Designing a minibinder against the methyltransferase RsmD

The target is RsmD from bacterium SM23_31, a methyltransferase that modifies a guanine in 16S ribosomal RNA.

Target sequence: MKVNAGRYKGTPIKVSSDTAVRPTTGKIREWIFQILEPYIPGSRFLDLFAGTGIMGIEAISRGSKFAVFVDNATCVLIRKNLRNVNQVANTKIINEEVVHFLRRRHSTKFSFHIINADPPYNYDRFSQLLKAISHTRLLLDGGFFVLEHGQHSRINIPDTFISVLREKTFGETQVTIFKKGEL

The site combines a hydrophobic patch, formed largely by strands and a helix, with a neighboring loop rich in basic and polar side chains. The binder has 93 residues and meets the site mainly through its first helix, with support from its second.

Starting binder: MKKKKIVEPIDLKNDEDFQIMNLLFLLDDYLEGFENGKYDEIIMNLKTKLSEEKIKEIVKETVKEMNPNLDFKLKKLKNGEFELTVYDKKKKQ

The two are predicted to dock like this:
């Protein structure tokens, strides 16, 4: 798998050789970044359930200011892939379970323009994830939250501050792009 | 009590926004140790572009929210780095 566009286009990204870690497909990645294209330059990007790190690396390649990667299983792989693109200065890797990271008291006072989440296939904490994204200052007003989830997952959005901008199905996977309201 | 932690010197790196983020993440990482009883004092050397005033602002707000028994000292070193000490006031008496 490789970076699709930008400064590091064509750079190979290593996948796990011995785990069920499944990176976001090139088709899904291209669709997401086409929609977000005008918002990527200069953005602060957060990659939750980062896996290989491909989403955050693609964002940096396309002009994001920096990226933060959160994963509790794949930090060695992410670090290796960041070395392959020579991206030490503009990145931070957090070895932590995502819901626990989102409950941090002080880190969530820092805000991102774009947050991506690709949780495990049978992830069952979507309401906690959405609540954290809408109720902390982690996502800027007018910012975007990208969620990759199972086509049949029920996503309940009780908060009026986050709404669906775009969604698309890719086989058994649905990708939903939310926008946080501006008051 | 003498549960003192000396952290290896930390370069916050990059531009000002990234350094603010790193400082916040660093404080979350280490201040939890006071609540868990891992240490009563922590000392960190910070290489940073942040002003003394900005560091004090962030640290004061963070320490105050974590535990009213915590306080801090910030010292600018000859090499331009900062020495941040966070400590439990009750354990110093």
């Amino acid at each position: 798998m490789k970076v699709n566009a930008g400064r590091y286009k064509g750079t190979p990204i290593k996948v796990s050789s011995d785990t069920a870690v499944r990176p976001t497909t090139g088709k899904i990645r291209e669709w997401i970044f086409q929609i977000l294209e005008p918002y990527i330059p200069g953005s602060r990007f957060l990659d939750l359930f980062a896996g290989t790190g491909i989403m955050g690396i693609e964002a940096i390649s396309r002009g994001s200011k920096f990226a933060v990667f959160v994963d509790n299983a794949t930090c060695v792989l992410i670090r290796k892939n960041l070395r392959n693109v020579n991206q030490v200065a503009n990145t931070k890797i957090i070895n932590e379970e995502v819901v626990h990271f989102l409950r941090r008291r002080h880190s969530t006072k820092f805000s991102f323009h774009i947050i991506n989440a690709d949780p495990p296939y049978n992830y069952d904490r979507f309401s906690q994830l959405l609540k954290a994204i809408s109720h902390t200052r982690l996502l800027l007003d007018g910012g975007f939250f990208v969620l990759e989830h199972g086509q049949h997952s029920r996503i309940n959005i009780p908060d009026t501050f986050i709404s669906v901008l775009r969604e698309k199905t890719f086989g058994e996977t649905q990708v939903t792009i939310f926008k946080k309201g501006e008051l | 009590m003498k549960k003192k932690k000396i952290v290896e010197p930390i370069d916050l790196k990059n531009d000002e926004d990234f350094q603010i983020m790193n400082l916040l993440f660093l404080l979350d990482d280490y201040l939890e140790g006071f609540e868990n009883g891992k240490y009563d004092e922590i000392i960190m050397n910070l290489k940073t572009k942040l002003s003394e005033e900005k560091i004090k602002e962030i640290v004061k707000e963070t320490v105050k929210e974590m535990n009213p028994n915590l306080d801090f000292k910030l010292k600018k070193l000859k090499n331009g780095e900062f020495e941040l000490t966070v400590y439990d006031k009750k354990k110093k008496q």

All structures and outcomes here are computational predictions, and none has been checked by experiment. Each trial makes one or more replacements in the current lead, initially the starting binder. Target residues are labelled as such; all others belong to the binder.

1. M66H replaces a second-helix methionine that only grazes target Arg105 and His106. The replacement is predicted to be tolerated, without benefit, and is not kept. His66 finds no lasting partner, so the exchange probably involves two marginal side chains.

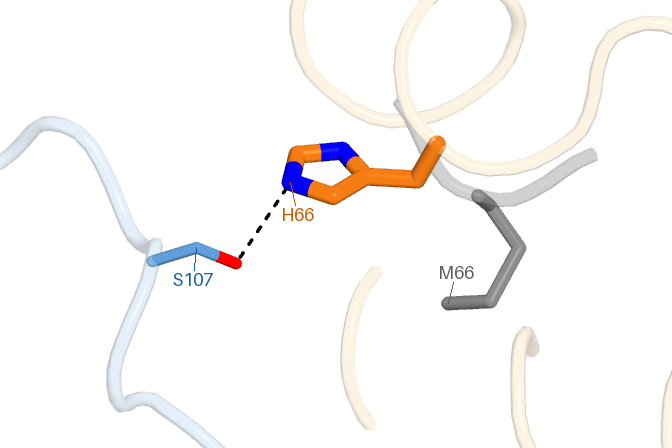
M66H near target Ser107, with the old binder overlaid on the new pose, the old side chain gray, the new one orange and the target blue. Each close-up shows one of several predicted models, with close polar atoms joined by dashes; the discussion ignores those that don't recur across predictions.

2. I20T/M66K changes the same methionine along with first-helix Ile20, which brushes target Phe110. Predicted binding is stronger, and this becomes the current lead. Thr20 remains peripheral, while Lys66 rests against target Ser107 and hydrogen-bonds to target Thr108. These contacts may explain the gain, but neither replacement is tested alone.

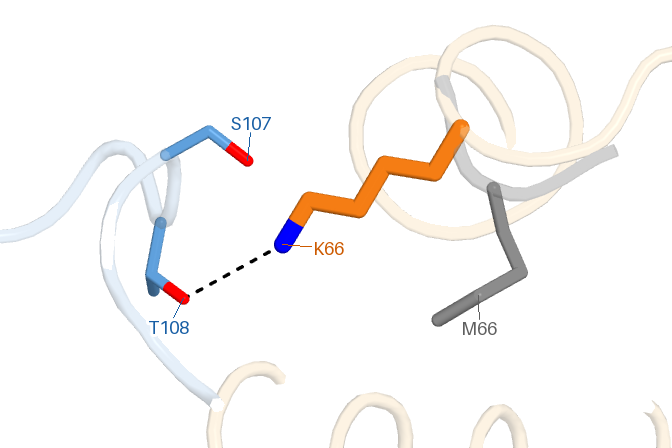
M66K with target Ser107 and Thr108, the old binder overlaid on the new pose.

3. D15Y replaces a loop aspartate that forms a salt bridge with target Lys65. The result is a predicted loss, so Asp15 stays. Tyrosine lies against the same lysine, which apparently does not make up for the missing charge pair.

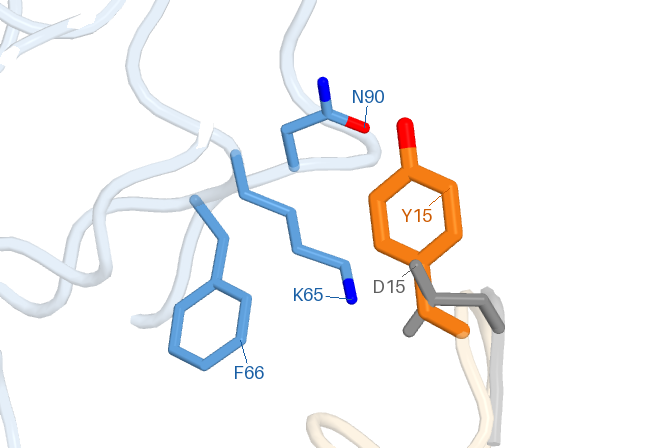
D15Y beside target Lys65, Phe66 and Asn90.

4. D28E lengthens a first-helix acid that hydrogen-bonds to target Thr108. It is predicted to improve binding and is carried forward. Glu28 forms a salt bridge with target Arg105 and hydrogen-bonds to the backbone of target His106 and Ser107. The extra methylene probably brings the carboxylate within reach of both the charge and the loop's amides.

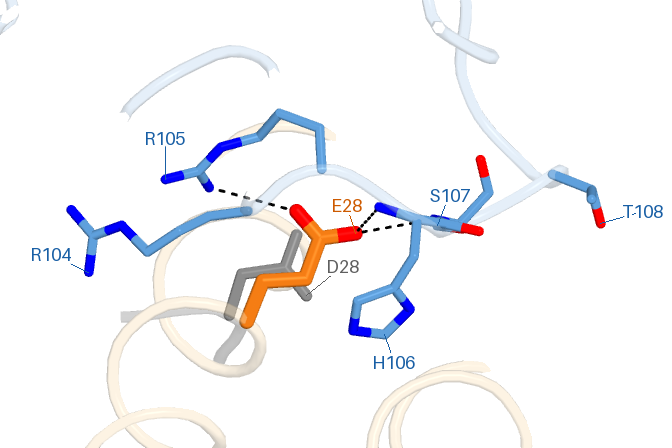
D28E beside the target loop from Arg104 to Thr108.

5. L31T/K66P alters Leu31, which skims target His106, and Lys66, which now leans on that histidine. The pair is predicted to impair binding and is dropped. Neither new residue holds a contact with the target. Proline may also distort the second helix, though the two effects cannot be separated.

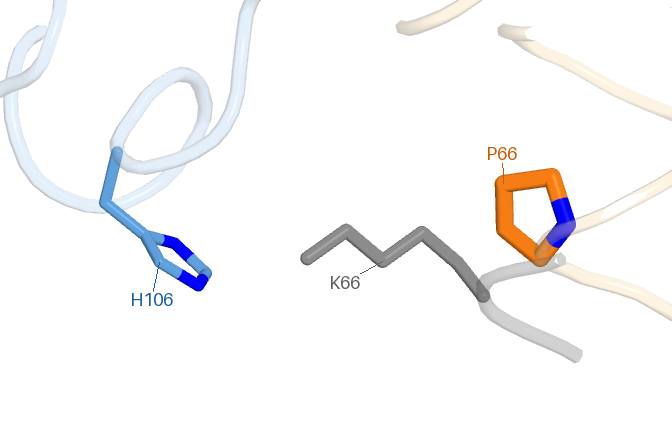
K66P near target His106.

6. N22Q extends a first-helix amide that touches and hydrogen-bonds to target Lys92. Predicted binding is essentially unchanged, and Asn22 is retained. Gln22 lets go of the lysine, suggesting that this hydrogen bond contributes little.

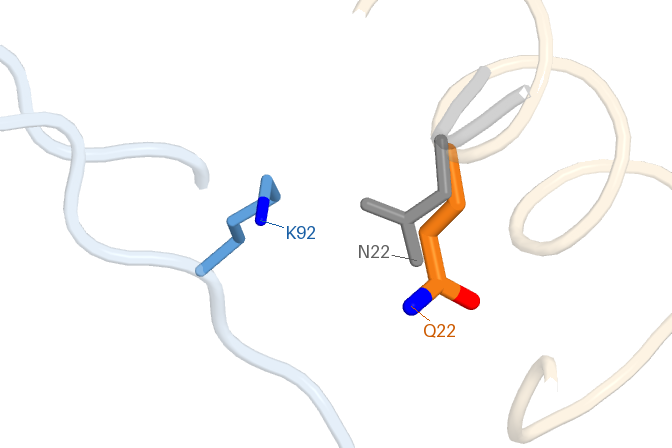
N22Q near target Lys92.

7. F25D puts an acid in place of a first-helix ring nestled among target Ile94, Phe101, Arg105, Phe112 and Leu138. It is predicted to be severely damaging and is rejected. No reliable bound arrangement emerges, probably because a small charged group cannot fill this mostly hydrophobic pocket and is costly to bury.

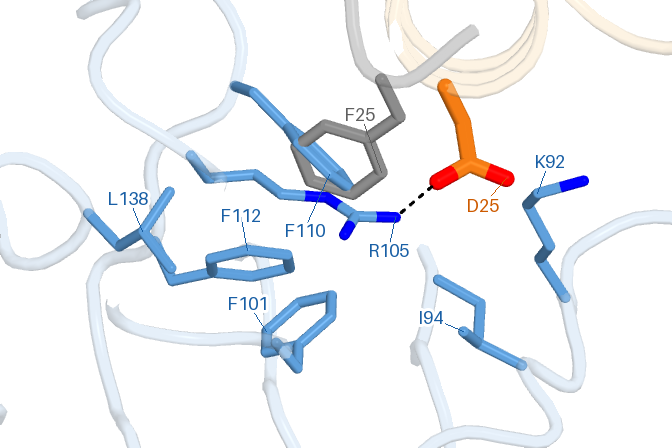
F25D with target residues including Ile94, Phe101, Phe112 and Leu138.

8. L24N makes a polar residue of Leu24, which lies against target Ser107, Lys109 and Phe110. Predicted binding is weaker, and the current lead stands. Asn24 only brushes target Thr108 and Phe110, and Glu28 loses its hydrogen bonds to the target backbone. A nonpolar side chain here may help seat the loop against the helix.

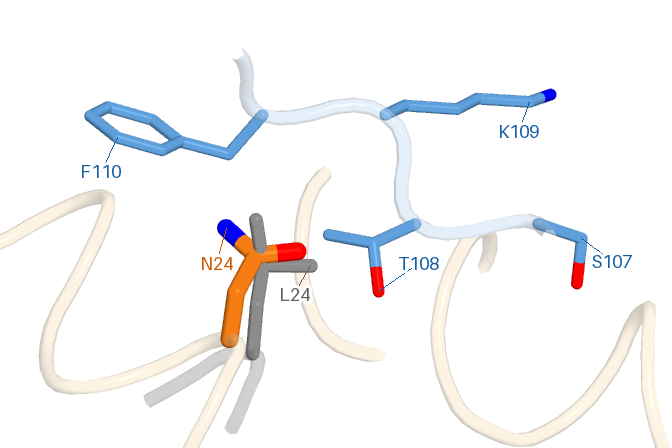
L24N beside target Ser107, Thr108, Lys109 and Phe110.

9. T20G/E32H changes Thr20, in slight contact with target Lys109, and Glu32, which hydrogen-bonds to target His100 and pairs with target Arg104. A large predicted loss rules the combination out. His32 still hydrogen-bonds to the arginine, but the salt bridge is gone, as is the one between Asp15 and target Lys65. Glycine may loosen the first helix, or histidine may suit these basic surroundings poorly.

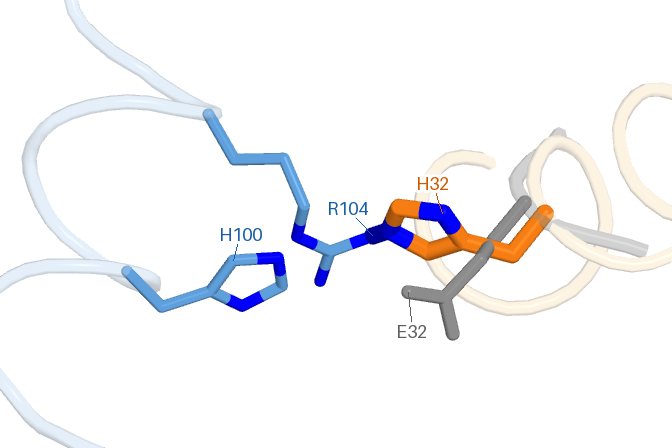
E32H with target His100 and Arg104, the old binder overlaid on the new pose.

10. F18E/K66S replaces Phe18, which sits against target Phe66, Asn90, Thr91 and Lys92, and Lys66, which contacts target His106. The pair is predicted to destabilize the complex greatly and is discarded. The binder can no longer be placed with any certainty. Putting a charge on an aromatic docking surface is a plausible cause, although Ser66 may contribute.

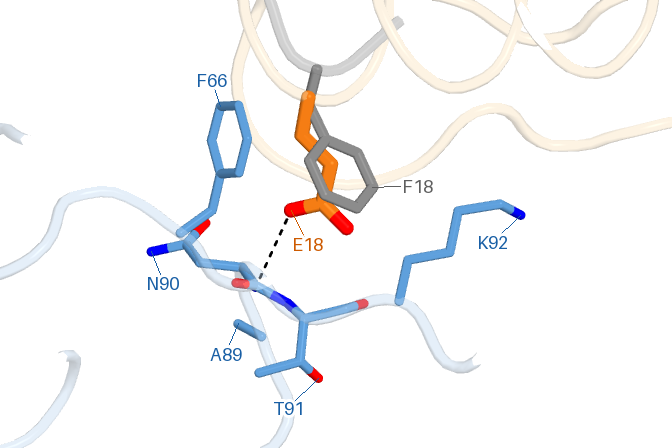
F18E with target Phe66 and target residues Ala89 to Lys92.

11. L24V shortens the leucine that contacts target Ser107, Lys109 and Phe110. This is predicted to be advantageous, and Val24 joins the current lead. Valine keeps only the contact with target Ser107, which gains a hydrogen bond from Thr62. A smaller, still nonpolar side chain may let the loop settle closer to the second helix.

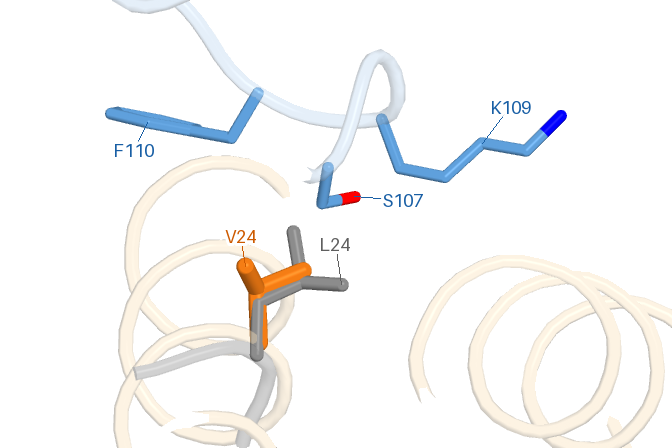
L24V beside target Ser107, Lys109 and Phe110.

12. E28M removes the carboxylate that engages target Arg105 and the backbone of target His106 and Ser107. Predicted binding is much weaker, so Glu28 stays. Methionine still lies along target Arg105 and His106 but makes none of the polar bonds, which suggests that length alone is insufficient.

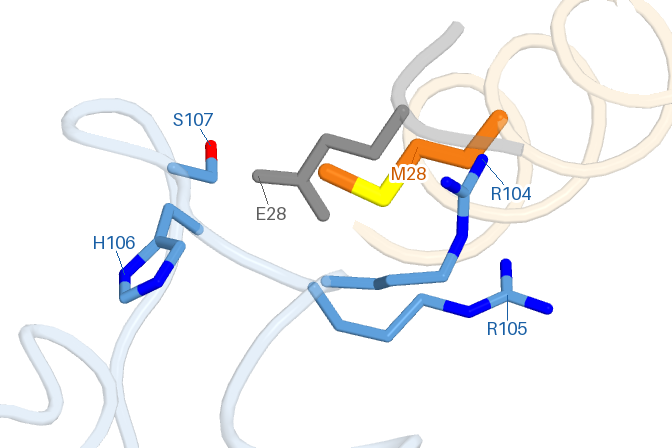
E28M beside target Arg104, Arg105, His106 and Ser107.

13. E32Q neutralizes the glutamate that bonds to target His100 and Arg104. It is predicted to be tolerated but brings no gain and is not adopted. Gln32 makes only a hydrogen bond to the arginine, so the salt bridge appears dispensable.

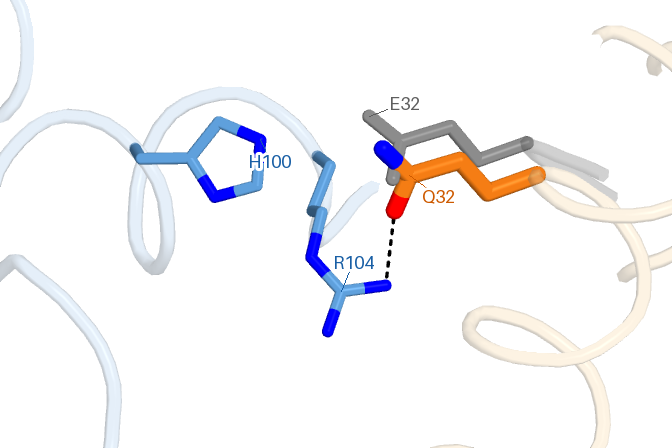
E32Q near target His100 and Arg104.

14. E28D restores the original aspartate where Glu28 reaches target Arg105 and the loop backbone. With Val24 now present, this is predicted to impair binding sharply, and it is rejected. Asp28 touches the arginine but forms neither the salt bridge nor the backbone hydrogen bonds. Taken with the methionine result, this implies that the position needs both charge and reach.

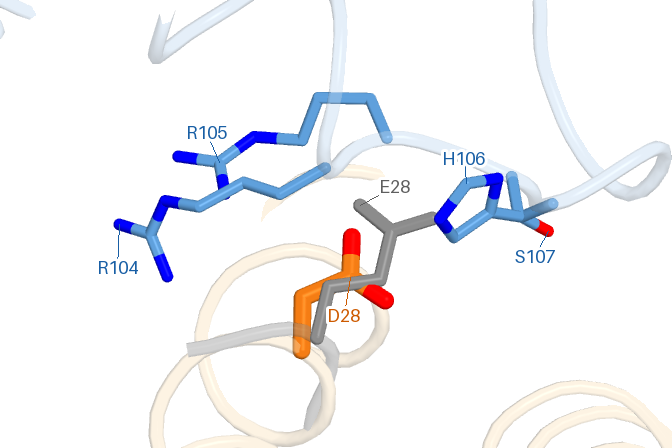
E28D beside target Arg104, Arg105, His106 and Ser107.

15. D29N/E61I removes two acids. Asp29 pairs with target Arg104 and Arg105, though it lies near the like charge of target Glu96; second-helix Glu61 hydrogen-bonds to target Ser107 and Thr108 and touches target Lys109. The predicted loss is large, and both acids stay. Asn29 trades salt bridges for hydrogen bonds, while Ile61 keeps only the lysine contact. Weakened polar pairing at either position could be responsible.

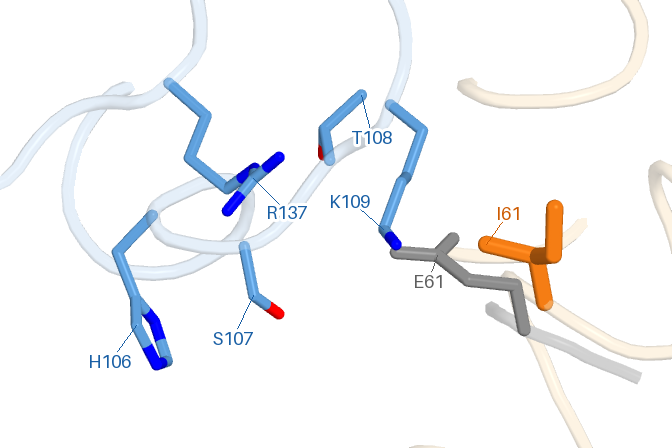
E61I with target His106 to Lys109 and target Arg137.

16. F18L/D29E changes the ring resting on target Phe66, Asn90 and Thr91 and lengthens the acid paired with target Arg104 and Arg105. Together they are predicted to be highly damaging and are not kept. Leu18 reaches only target Phe66, and Glu29 merely grazes target Arg104. Leucine may cover too little surface and glutamate may overshoot its partners, but the trial isolates neither.

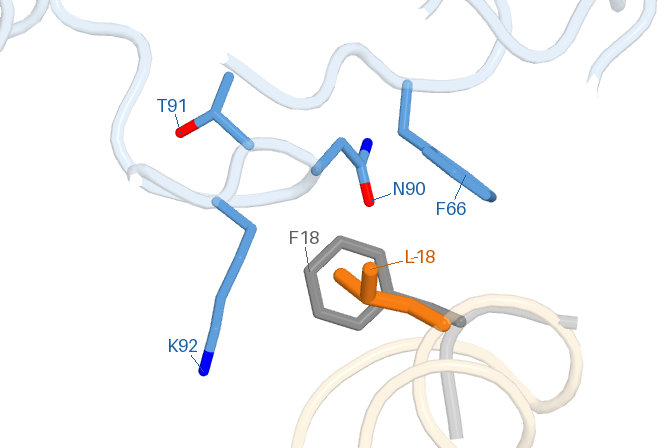
F18L beside target Phe66, Asn90, Thr91 and Lys92.

17. E61K reverses the charge of the residue that hydrogen-bonds to target Ser107 and Thr108. It is predicted to destabilize the complex substantially, leaving the current lead unchanged. Lys61 loses those bonds and scarcely reaches target Lys109. Its side chain cannot accept hydrogen bonds and is probably repelled by the basic loop.

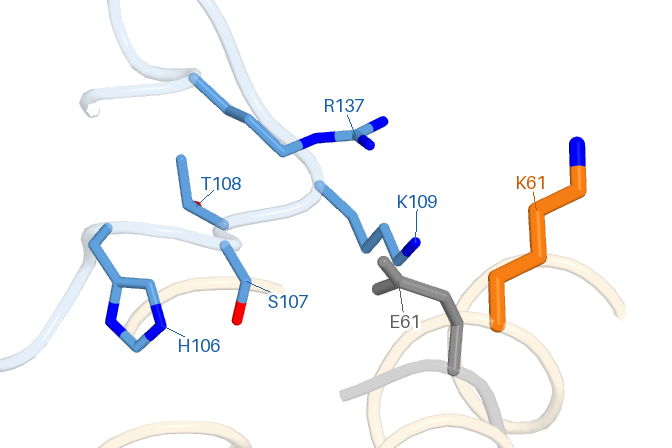
E61K with target His106 to Lys109 and target Arg137.

18. E32L puts a hydrophobic residue where glutamate contacts target His100 and Arg104. Predicted binding is about the same, and Glu32 is retained. Leu32 makes no persistent contact, again suggesting that this position adds little. That points toward Gly20, or a penalty specific to histidine, as the cause of the loss in trial 9.

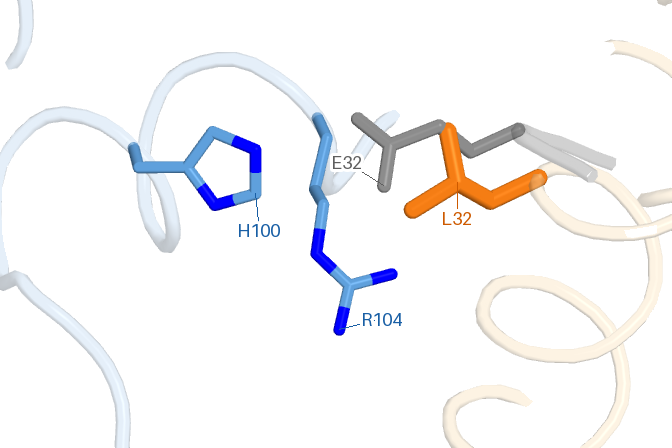
E32L near target His100 and Arg104.

The best design overall comes from trial 11 and carries I20T/L24V/D28E/M66K. Its predicted binding is far stronger than that of the starting binder, and its interface is modelled with confidence.

Final binder: MKKKKIVEPIDLKNDEDFQTMNLVFLLEDYLEGFENGKYDEIIMNLKTKLSEEKIKEIVKETVKEKNPNLDFKLKKLKNGEFELTVYDKKKKQ

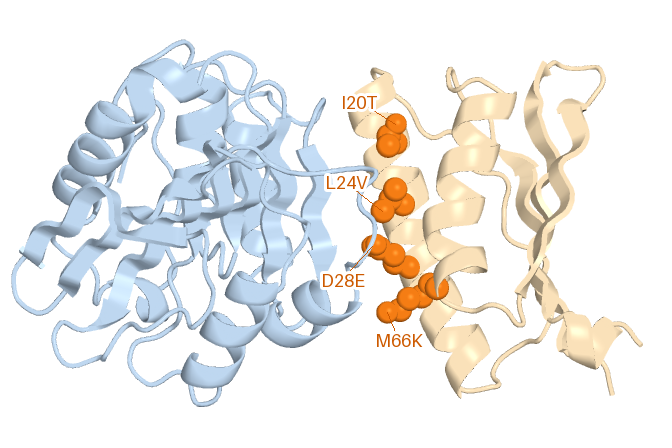
The whole final complex, with the target pale blue, the binder pale orange and side chains that differ from the start shown as orange spheres.

The predictions favor a hydrophobic stripe along the first helix: Phe18 against target Phe66, Met21 against target Val68 and Phe110, and Phe25 in the pocket around target Ile94 and Phe101. The evidence is most direct for Phe25, since Phe18 changes only in paired replacements and Met21 is never varied. Beside this stripe, position 24 does best with a compact nonpolar residue, valine ahead of leucine and asparagine behind both.

Around that core, the predictions favor acids placed to meet the target's basic residues and loop. Asp15 pairs with target Lys65, Glu28 spans target Arg105 and the loop backbone, and Glu61 holds target Ser107 and Thr108. Asp29, Thr20 and Lys66 have support only from combined replacements, while positions 22 and 32 offer some freedom. The changes to avoid are charges at the aromatic positions, a shorter or uncharged residue at 28, a positive charge at 61 and, more tentatively, glycine or proline within the helices.